Substitutions in a nanobody against the DisA DAC domain

A tyrosine, following two glycines and a phenylalanine in a surface loop, marked this site on the DAC domain of the DNA integrity scanning protein DisA from Acetivibrio thermocellus. All structures and binding outcomes here were computed, with nothing measured at the bench.

Target sequence: DDEIIEVLRMMAPGTSLREGLDNILLARTGALIVIGDSEKVLSLVDGGFYINKDYTPAHIYELAKMDGAIILSKDLKKILYANALLVPDTSIPTAETGTRHKTADRVAKQTGEVVVSISQRRNIITIYMGSRKYILRET

Starting nanobody: EVQLVESGGGLVQPGGSLRLSCAASGFTFKDAVMSWVRQAPGKGLEWIGRINVDGKTYYNPSLKSLVTISRDNSKNTLYLQMNSLRAEDTATYYCARARLVPGEGGRLRHAPAYWGQGTTVTVSS

Folding the sequences together gives this model.
């Protein structure tokens, strides 16, 4: 309970992270974002680019135009990697139907990191944490 | 502490086969990208290949037909199968845990980072 409340707080309307996510949603570019760079997450990366740039809503908006995942530091101060192909264990069960959402669900389950998926088609932001899933409503 | 212990080296005839093992401890083996590297006498390190968490393998193109990397996550063991061995395959073979690092132009790659002590393979008649 305390863990999910903290995650939702960092994405509450008015936060810098939420502004970035909303900008991506409005741009209809979609995104796959991992919050945390644990060795578990980094071991699932195949390709991509080292960024190491301060997080701002503008920076994440621009980087989301690239395919693949964006990996943020746990403290949300840095965008560490972009264009990262995440290759989670496909034997991990998921009820999701789209490739981006399947990947996000599996990565969250496999690594324990918070994973955010933004669907351009459905205009939603989905948060995955472990086996939990939460859909952010449009404001 | 990361510990990697290679075994299975020894003397083998040209044309022979050999399987090397690497016992891993001090980290969660199933979550790690693993690699094999070798060093022939008087020469530099030569990357053999790596195996990702999902079991997908990548090989040095010059060695691809000679080697197969596998892993057994239940035994925390990495394997290197070598076939059709030649005198030039004489080397010390090292097991390594890889880490994600930026390469040329910022392009990410998995590079060997933590090394075992090696096991020596001698190919001689």
């Amino acid at each position: 309970d305390d863990e999910i409340i903290e995650v939702l707080r960092m994405m509450a309307p008015g936060t810098s992270l939420r502004e970035g996510l909303d900008n991506i949603l409005l741009a209809r570019t979609g995104a796959l974002i991992v919050i945390g760079d644990s060795e578990k997450v980094l071991s699932l990366v195949d390709g991509g680019f080292y960024i190491n740039k301060d997080y701002t809503p503008a920076h994440i908006y621009e980087l989301a135009k690239m395919d693949g995942a964006i990996i943020l530091s746990k403290d949300l101060k840095k965008i560490l990697y972009a264009n990262a192909l995440l290759v989670p264990d496909t034997s991990i069960p998921t009820a999701e139907t789209g490739t981006r959402h399947k990947t996000a669900d599996r990565v969250a389950k496999q690594t324990g990191e918070v994973v955010v998926s933004i669907s351009q088609r459905r205009n939603i932001i989905t948060i995955y944490m472990g086996s939990r899933k939460y859909i952010l409503r449009e404001t | 502490e990361v510990q990697l212990v290679e075994s299975g080296g020894g003397l083998v005839q040209p044309g022979g086969s050999l399987r090397l093992s690497c016992a891993a401890s001090g980290f969660t083996f199933k979550d790690a990208v693993m690699s094999w590297v070798r060093q022939a006498p008087g020469k530099g390190l030569e990357w053999i290949g790596r195996i990702n968490v999902d079991g997908k393998t990548y090989y040095n193109p010059s060695l691809k037909s000679l080697v197969t990397i596998s892993r057994d996550n239940s035994k925390n063991t990495l394997y290197l199968q070598m076939n059709s061995l030649r005198a030039e395959d004489t080397a010390t073979y090292y097991c390594a845990r890889a880490r994600l690092v930026p390469g040329e132009g910022g392009r990410l790659r998995h590079a060997p980072a933590y090394w075992g002590q090696g096991t020596t393979v001698t190919v001689s008649s």

Numbering is sequential along each chain, not by an antibody scheme. Initially, the nanobody's CDR3 ran along the target loop, with binder G106 and L108 making backbone hydrogen bonds to target Y50 and G48, respectively. CDR1 and CDR2 met the neighbouring helix around target S43. Each variant was made from the best design so far, called the parent, and all substitutions were in the binder.

1. D31Q+R107W+L108N underperformed the parent in silico. In CDR1, D31 had formed a salt bridge with target K40, while Q31 found no lasting partner. In CDR3, R107 had rested on target F49, and L108 against target G47 through Y50 and Y81. The nanobody moved to a different pose, with W107 and N108 near target T99, possibly because a polar amide was a poor replacement for leucine.

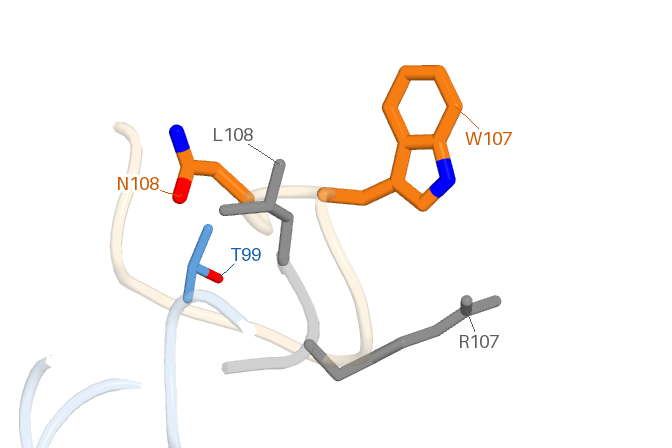
L108N and R107W near target T99, with the old binder overlaid on the new pose (old side chains gray, new ones orange, target residues blue). Only one of the repeated predictions is pictured each time, with dashes for its possible hydrogen bonds; the discussion ignores those that don't recur across predictions.

2. D54A+P102V was about level with the parent and was not kept. In CDR2, D54 had grazed target V87, whereas A54 lay against target D89; in CDR3, valine took over proline's contact with target Y50. Binder R99 lost its salt bridge to target E39, and binder K30 approached the like-charged target K40, perhaps offsetting any gain.

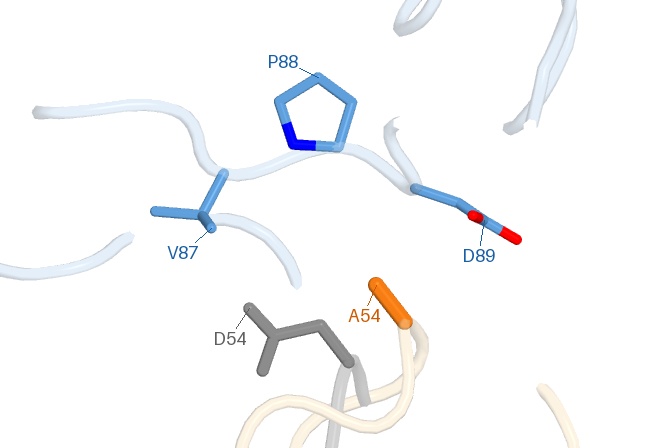
D54A with target V87, P88 and D89.

3. F29I+D54G+L100P was a far poorer predicted binder, with no reliable pose. F29 in CDR1 and D54 had made little or no contact, but L100 in CDR3 had sat against target L42 and V45. Proline may have removed that hydrophobic packing and distorted the loop, although its effect was not isolated.

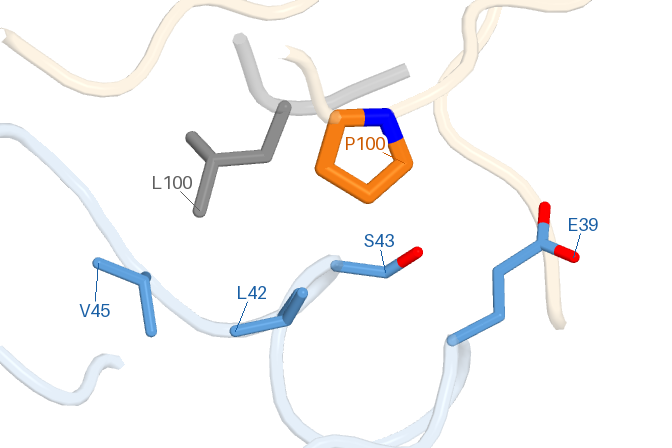
L100P with target E39, L42, S43 and V45.

4. D31W+R97N+L108T was inferior by the score. W31 exchanged the salt bridge to target K40 for contacts with target D89 and Q110, and N97, at the base of CDR3, lost a marginal contact with target E39. T108 kept the backbone bond to target G48 and added a hydrogen bond to target G47, but packed only against target F49 and Y81. The smaller side chain plausibly covered too little of the patch.

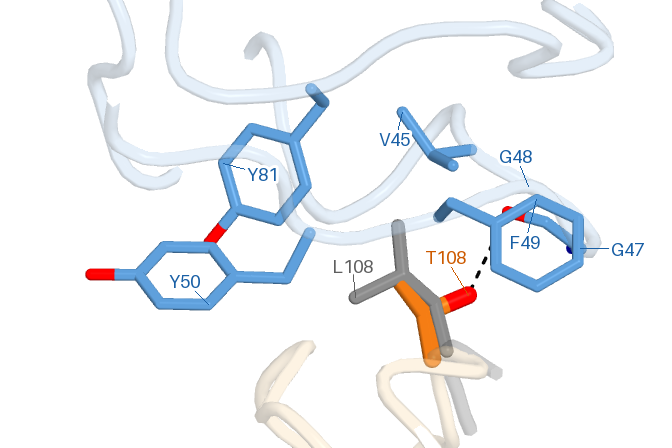
L108T with target G47 through Y50 and Y81.

5. D54A+P102V+G106N outperformed the parent in silico and replaced it. A54 brushed target V87 and P88, V102 stayed on target Y50, and N106 kept glycine's backbone bond to that tyrosine. Binder Y58 also gained packing against target D46. Only G106N distinguished this from variant 2, so asparagine appeared to help in this background, perhaps by making CDR3 less flexible.

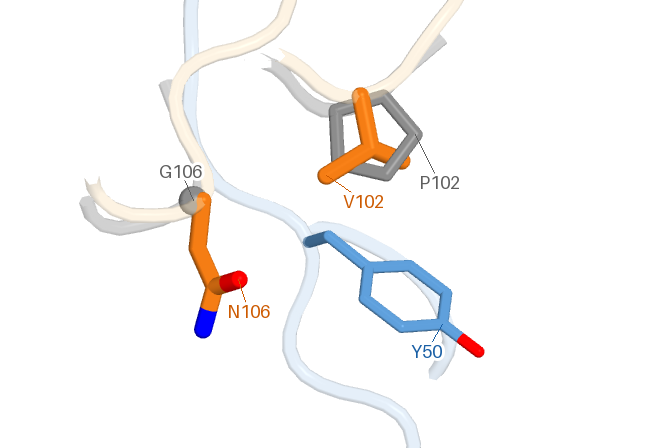
G106N and P102V beside target Y50.

6. R99K+N106G made little difference by the score, and the parent stayed. K99 in CDR3 only grazed target E39, where arginine had formed a salt bridge, and G106 preserved the backbone bond to target Y50. That bond needs no side chain, and the result cautioned against treating asparagine as a requirement.

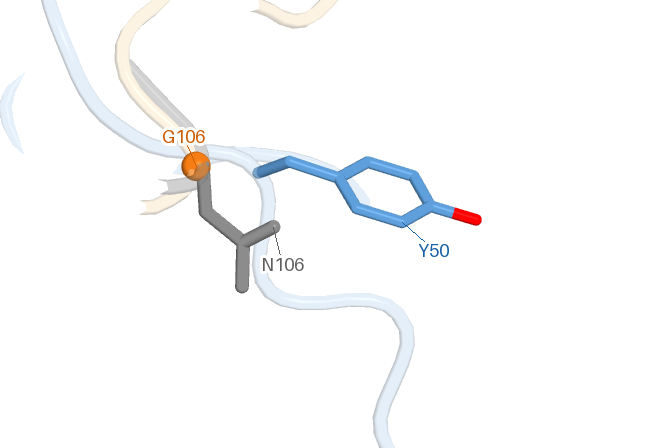
N106G beside target Y50.

7. D31Y+V53T+L108Q underperformed by a wide margin in silico, and the nanobody could not be placed with confidence. In the parent, D31 had bonded through its backbone to target S43, V53 in CDR2 had touched target L44, and L108 had covered the glycine and aromatic patch. Making both aliphatic side chains polar was a likely cost.

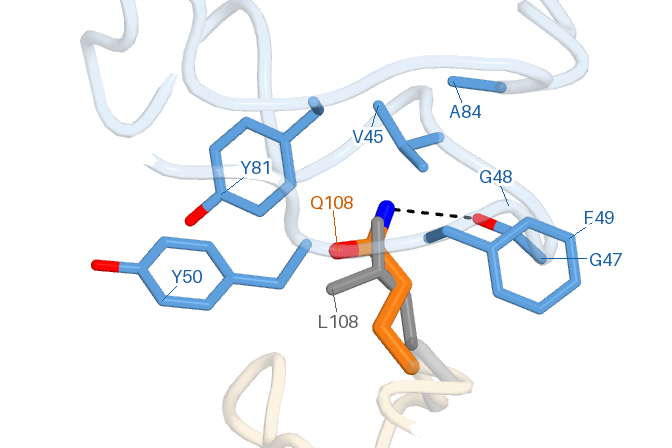
L108Q with target G47 through Y50 and Y81.

8. F29V+N52I+V53P was a slightly better predicted binder and became the parent. I52 in CDR2 packed against target V87, which asparagine had only skimmed, and P53 reached target S43 as well as L44. Position 29 remained out of contact. Binder K30 gained a salt bridge to target D89, while binder R50 and Y58 let go of target D46, a trade that may explain the small margin.

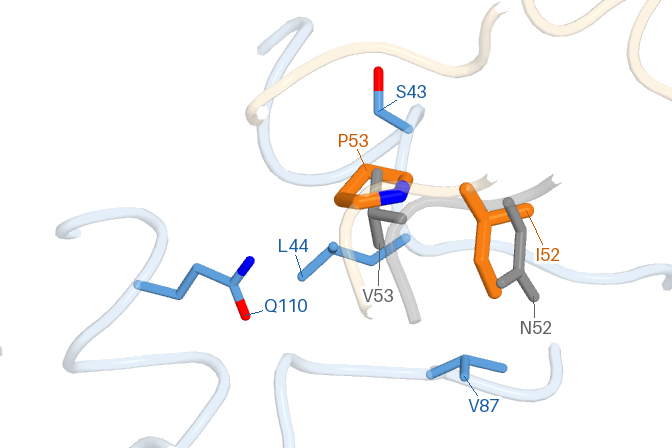
V53P and N52I with target S43, L44, V87 and Q110.

9. A32W+R107H+L108N was far inferior by the score and gave no trustworthy pose. A32 in CDR1 had just reached target S43, while R107 and L108 had both packed against target F49. Crowding by tryptophan and loss of the leucine's nonpolar surface could each have contributed.

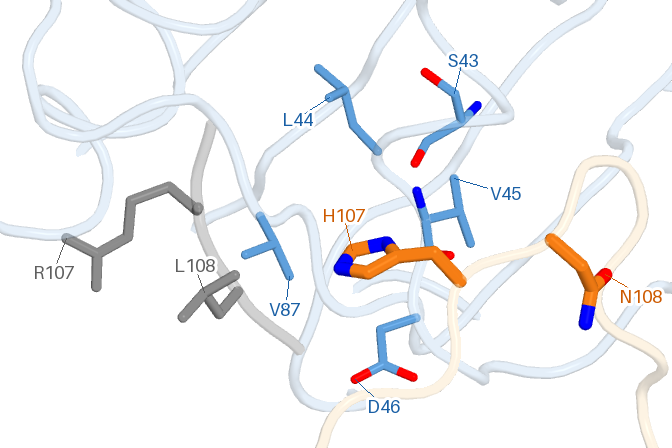
L108N and R107H, with the old binder overlaid on the new pose and target S43 through D46 and V87 drawn.

10. L100V+R107W+L108V was a poorer predicted binder than the parent. V100 held target L42 but lost V45. V108 retained most of leucine's contacts but lost target G47, while W107 spread from target F49 onto both glycines. The salt bridge from binder K30 to target D89 also disappeared. Hydrophobicity alone seemed insufficient, and leucine's reach may have mattered at either position.

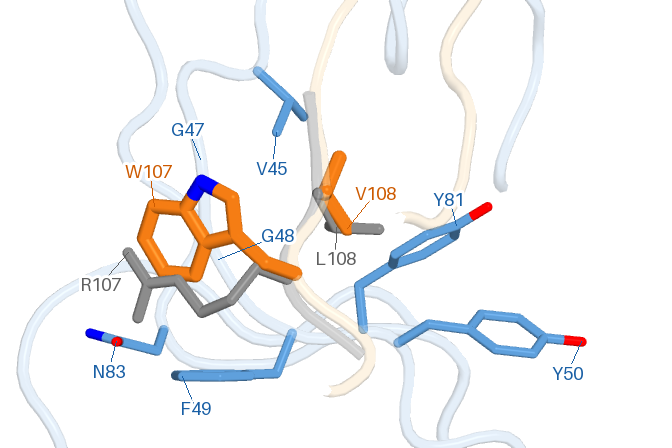
L108V and R107W with target G47 through Y50 and Y81.

11. A32T+V33Y+H110S heavily underperformed in silico, leaving no dependable pose. All three original residues had lain by target S43, with H110 in CDR3 also hydrogen bonding to the backbone of target V45. Larger CDR1 side chains may have crowded the helix, and serine was probably too short to stand in for histidine.

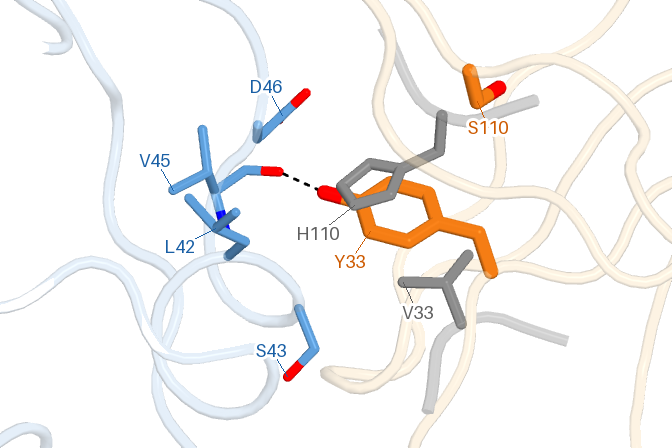
V33Y and H110S with target L42, S43, V45 and D46.

12. V33N+L108Q was a much poorer predicted binder, again without a reliable placement. V33 had packed against target S43 and L108 against the target loop. Amides are costly to bury without hydrogen-bond partners, which could have told at either site.

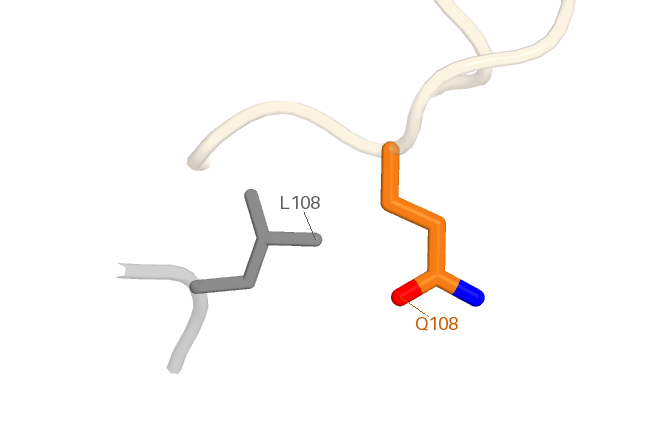
L108Q, with the old binder overlaid on the new pose and no target residue near enough to draw.

13. V29F+P53V+A54N proved inferior by the score. Position 29 still made no steady contact, V53 kept target L44 but lost S43, and N54 no longer brushed target D89. Binder K30 also lost its salt bridge to that aspartate. New polar contacts from binder K56 and Y58 to target D46 apparently did not compensate.

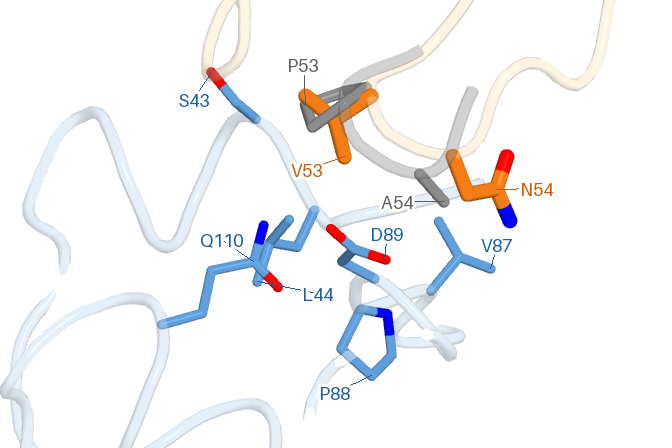
P53V and A54N with target S43, L44 and V87 through D89.

14. R99K+N106G, now on the newer parent, roughly matched it in silico and was not retained. As before, lysine gave up the salt bridge to target E39 and glycine kept the backbone bond to target Y50, suggesting that the bridge contributed little.

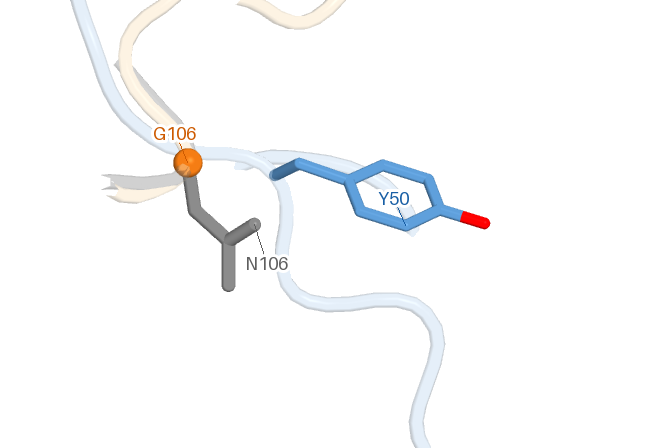
N106G next to target Y50.

15. A98D+E104S was superior by the score and became the parent. Neither CDR3 position made steady contact with the target before or after, so the contacts did not explain the gain. Relocating a negative charge might have influenced the loop's conformation.

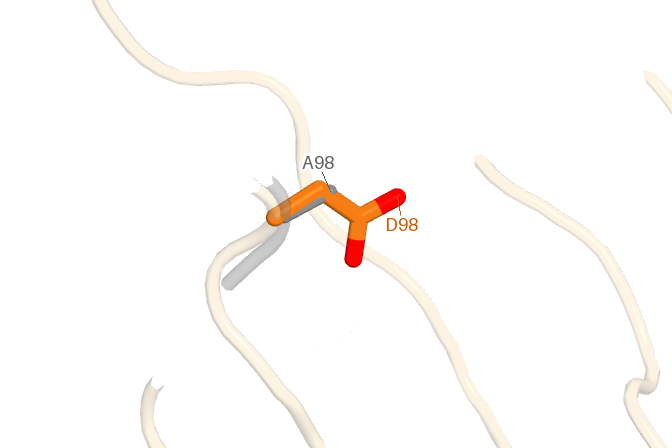
A98D, with no target residue near enough to draw.

16. A32F+R107Q was about as good a predicted binder as the parent, which stayed. F32 lay against target E39, where alanine had only grazed target S43, and Q107 kept arginine's packing on target F49. Binder R97 replaced R99 in the salt bridge to target E39. Position 32 could thus accommodate a ring, and position 107 did not seem to need a charge.

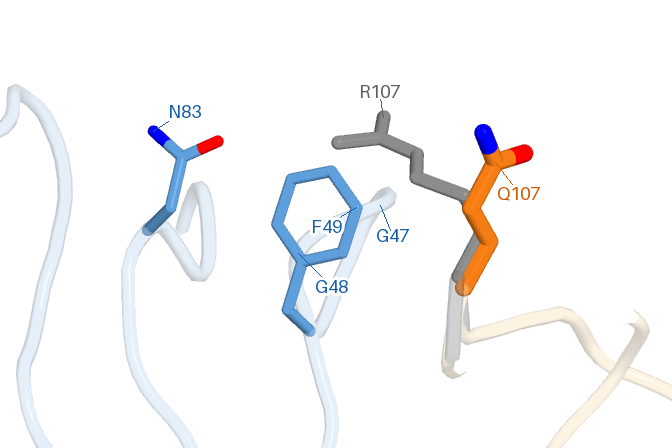
R107Q with target G47, G48, F49 and N83.

The best design was variant 15, a far better predicted binder than the start, with a confidently modelled interface. It carried F29V+N52I+V53P+D54A+A98D+P102V+E104S+G106N.

Final nanobody: EVQLVESGGGLVQPGGSLRLSCAASGFTVKDAVMSWVRQAPGKGLEWIGRIIPAGKTYYNPSLKSLVTISRDNSKNTLYLQMNSLRAEDTATYYCARDRLVVGSGNRLRHAPAYWGQGTTVTVSS

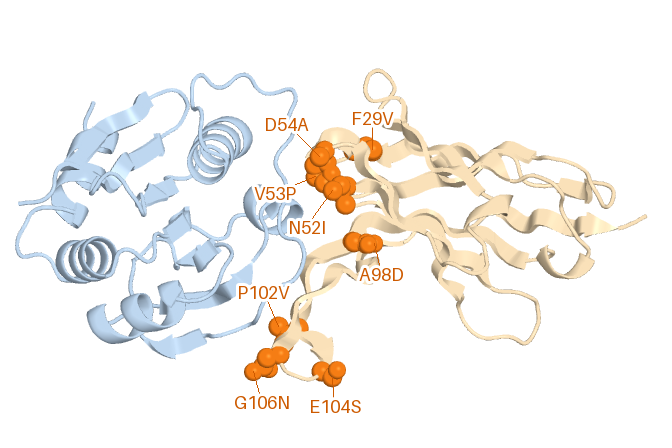
The final complex, with the target pale blue, the binder pale orange and side chains that differ from the start as orange spheres.

The predictions favored a CDR3 paired through its backbone with target G48 and Y50, with binder L108 covering target G47 through Y50 and Y81. Every variant that replaced this leucine with something polar or shorter fared worse, although none changed it alone. Along the target helix, the favored designs kept binder L100 on target L42 and V45, a compact V33 on target S43, and H110 bonded to the backbone of target V45. In CDR2, nonpolar I52 and P53 against target V87, S43 and L44 accompanied a slight gain, as did a salt bridge from binder K30 to target D89.

Binder positions 99, 102, 106 and 107 tolerated some change, and the D98 and S104 pair helped without steady target contact. The changes to avoid, on the evidence of combined substitutions, were shortening either leucine, placing proline at 100, making 33 bulky or polar, and shrinking 110.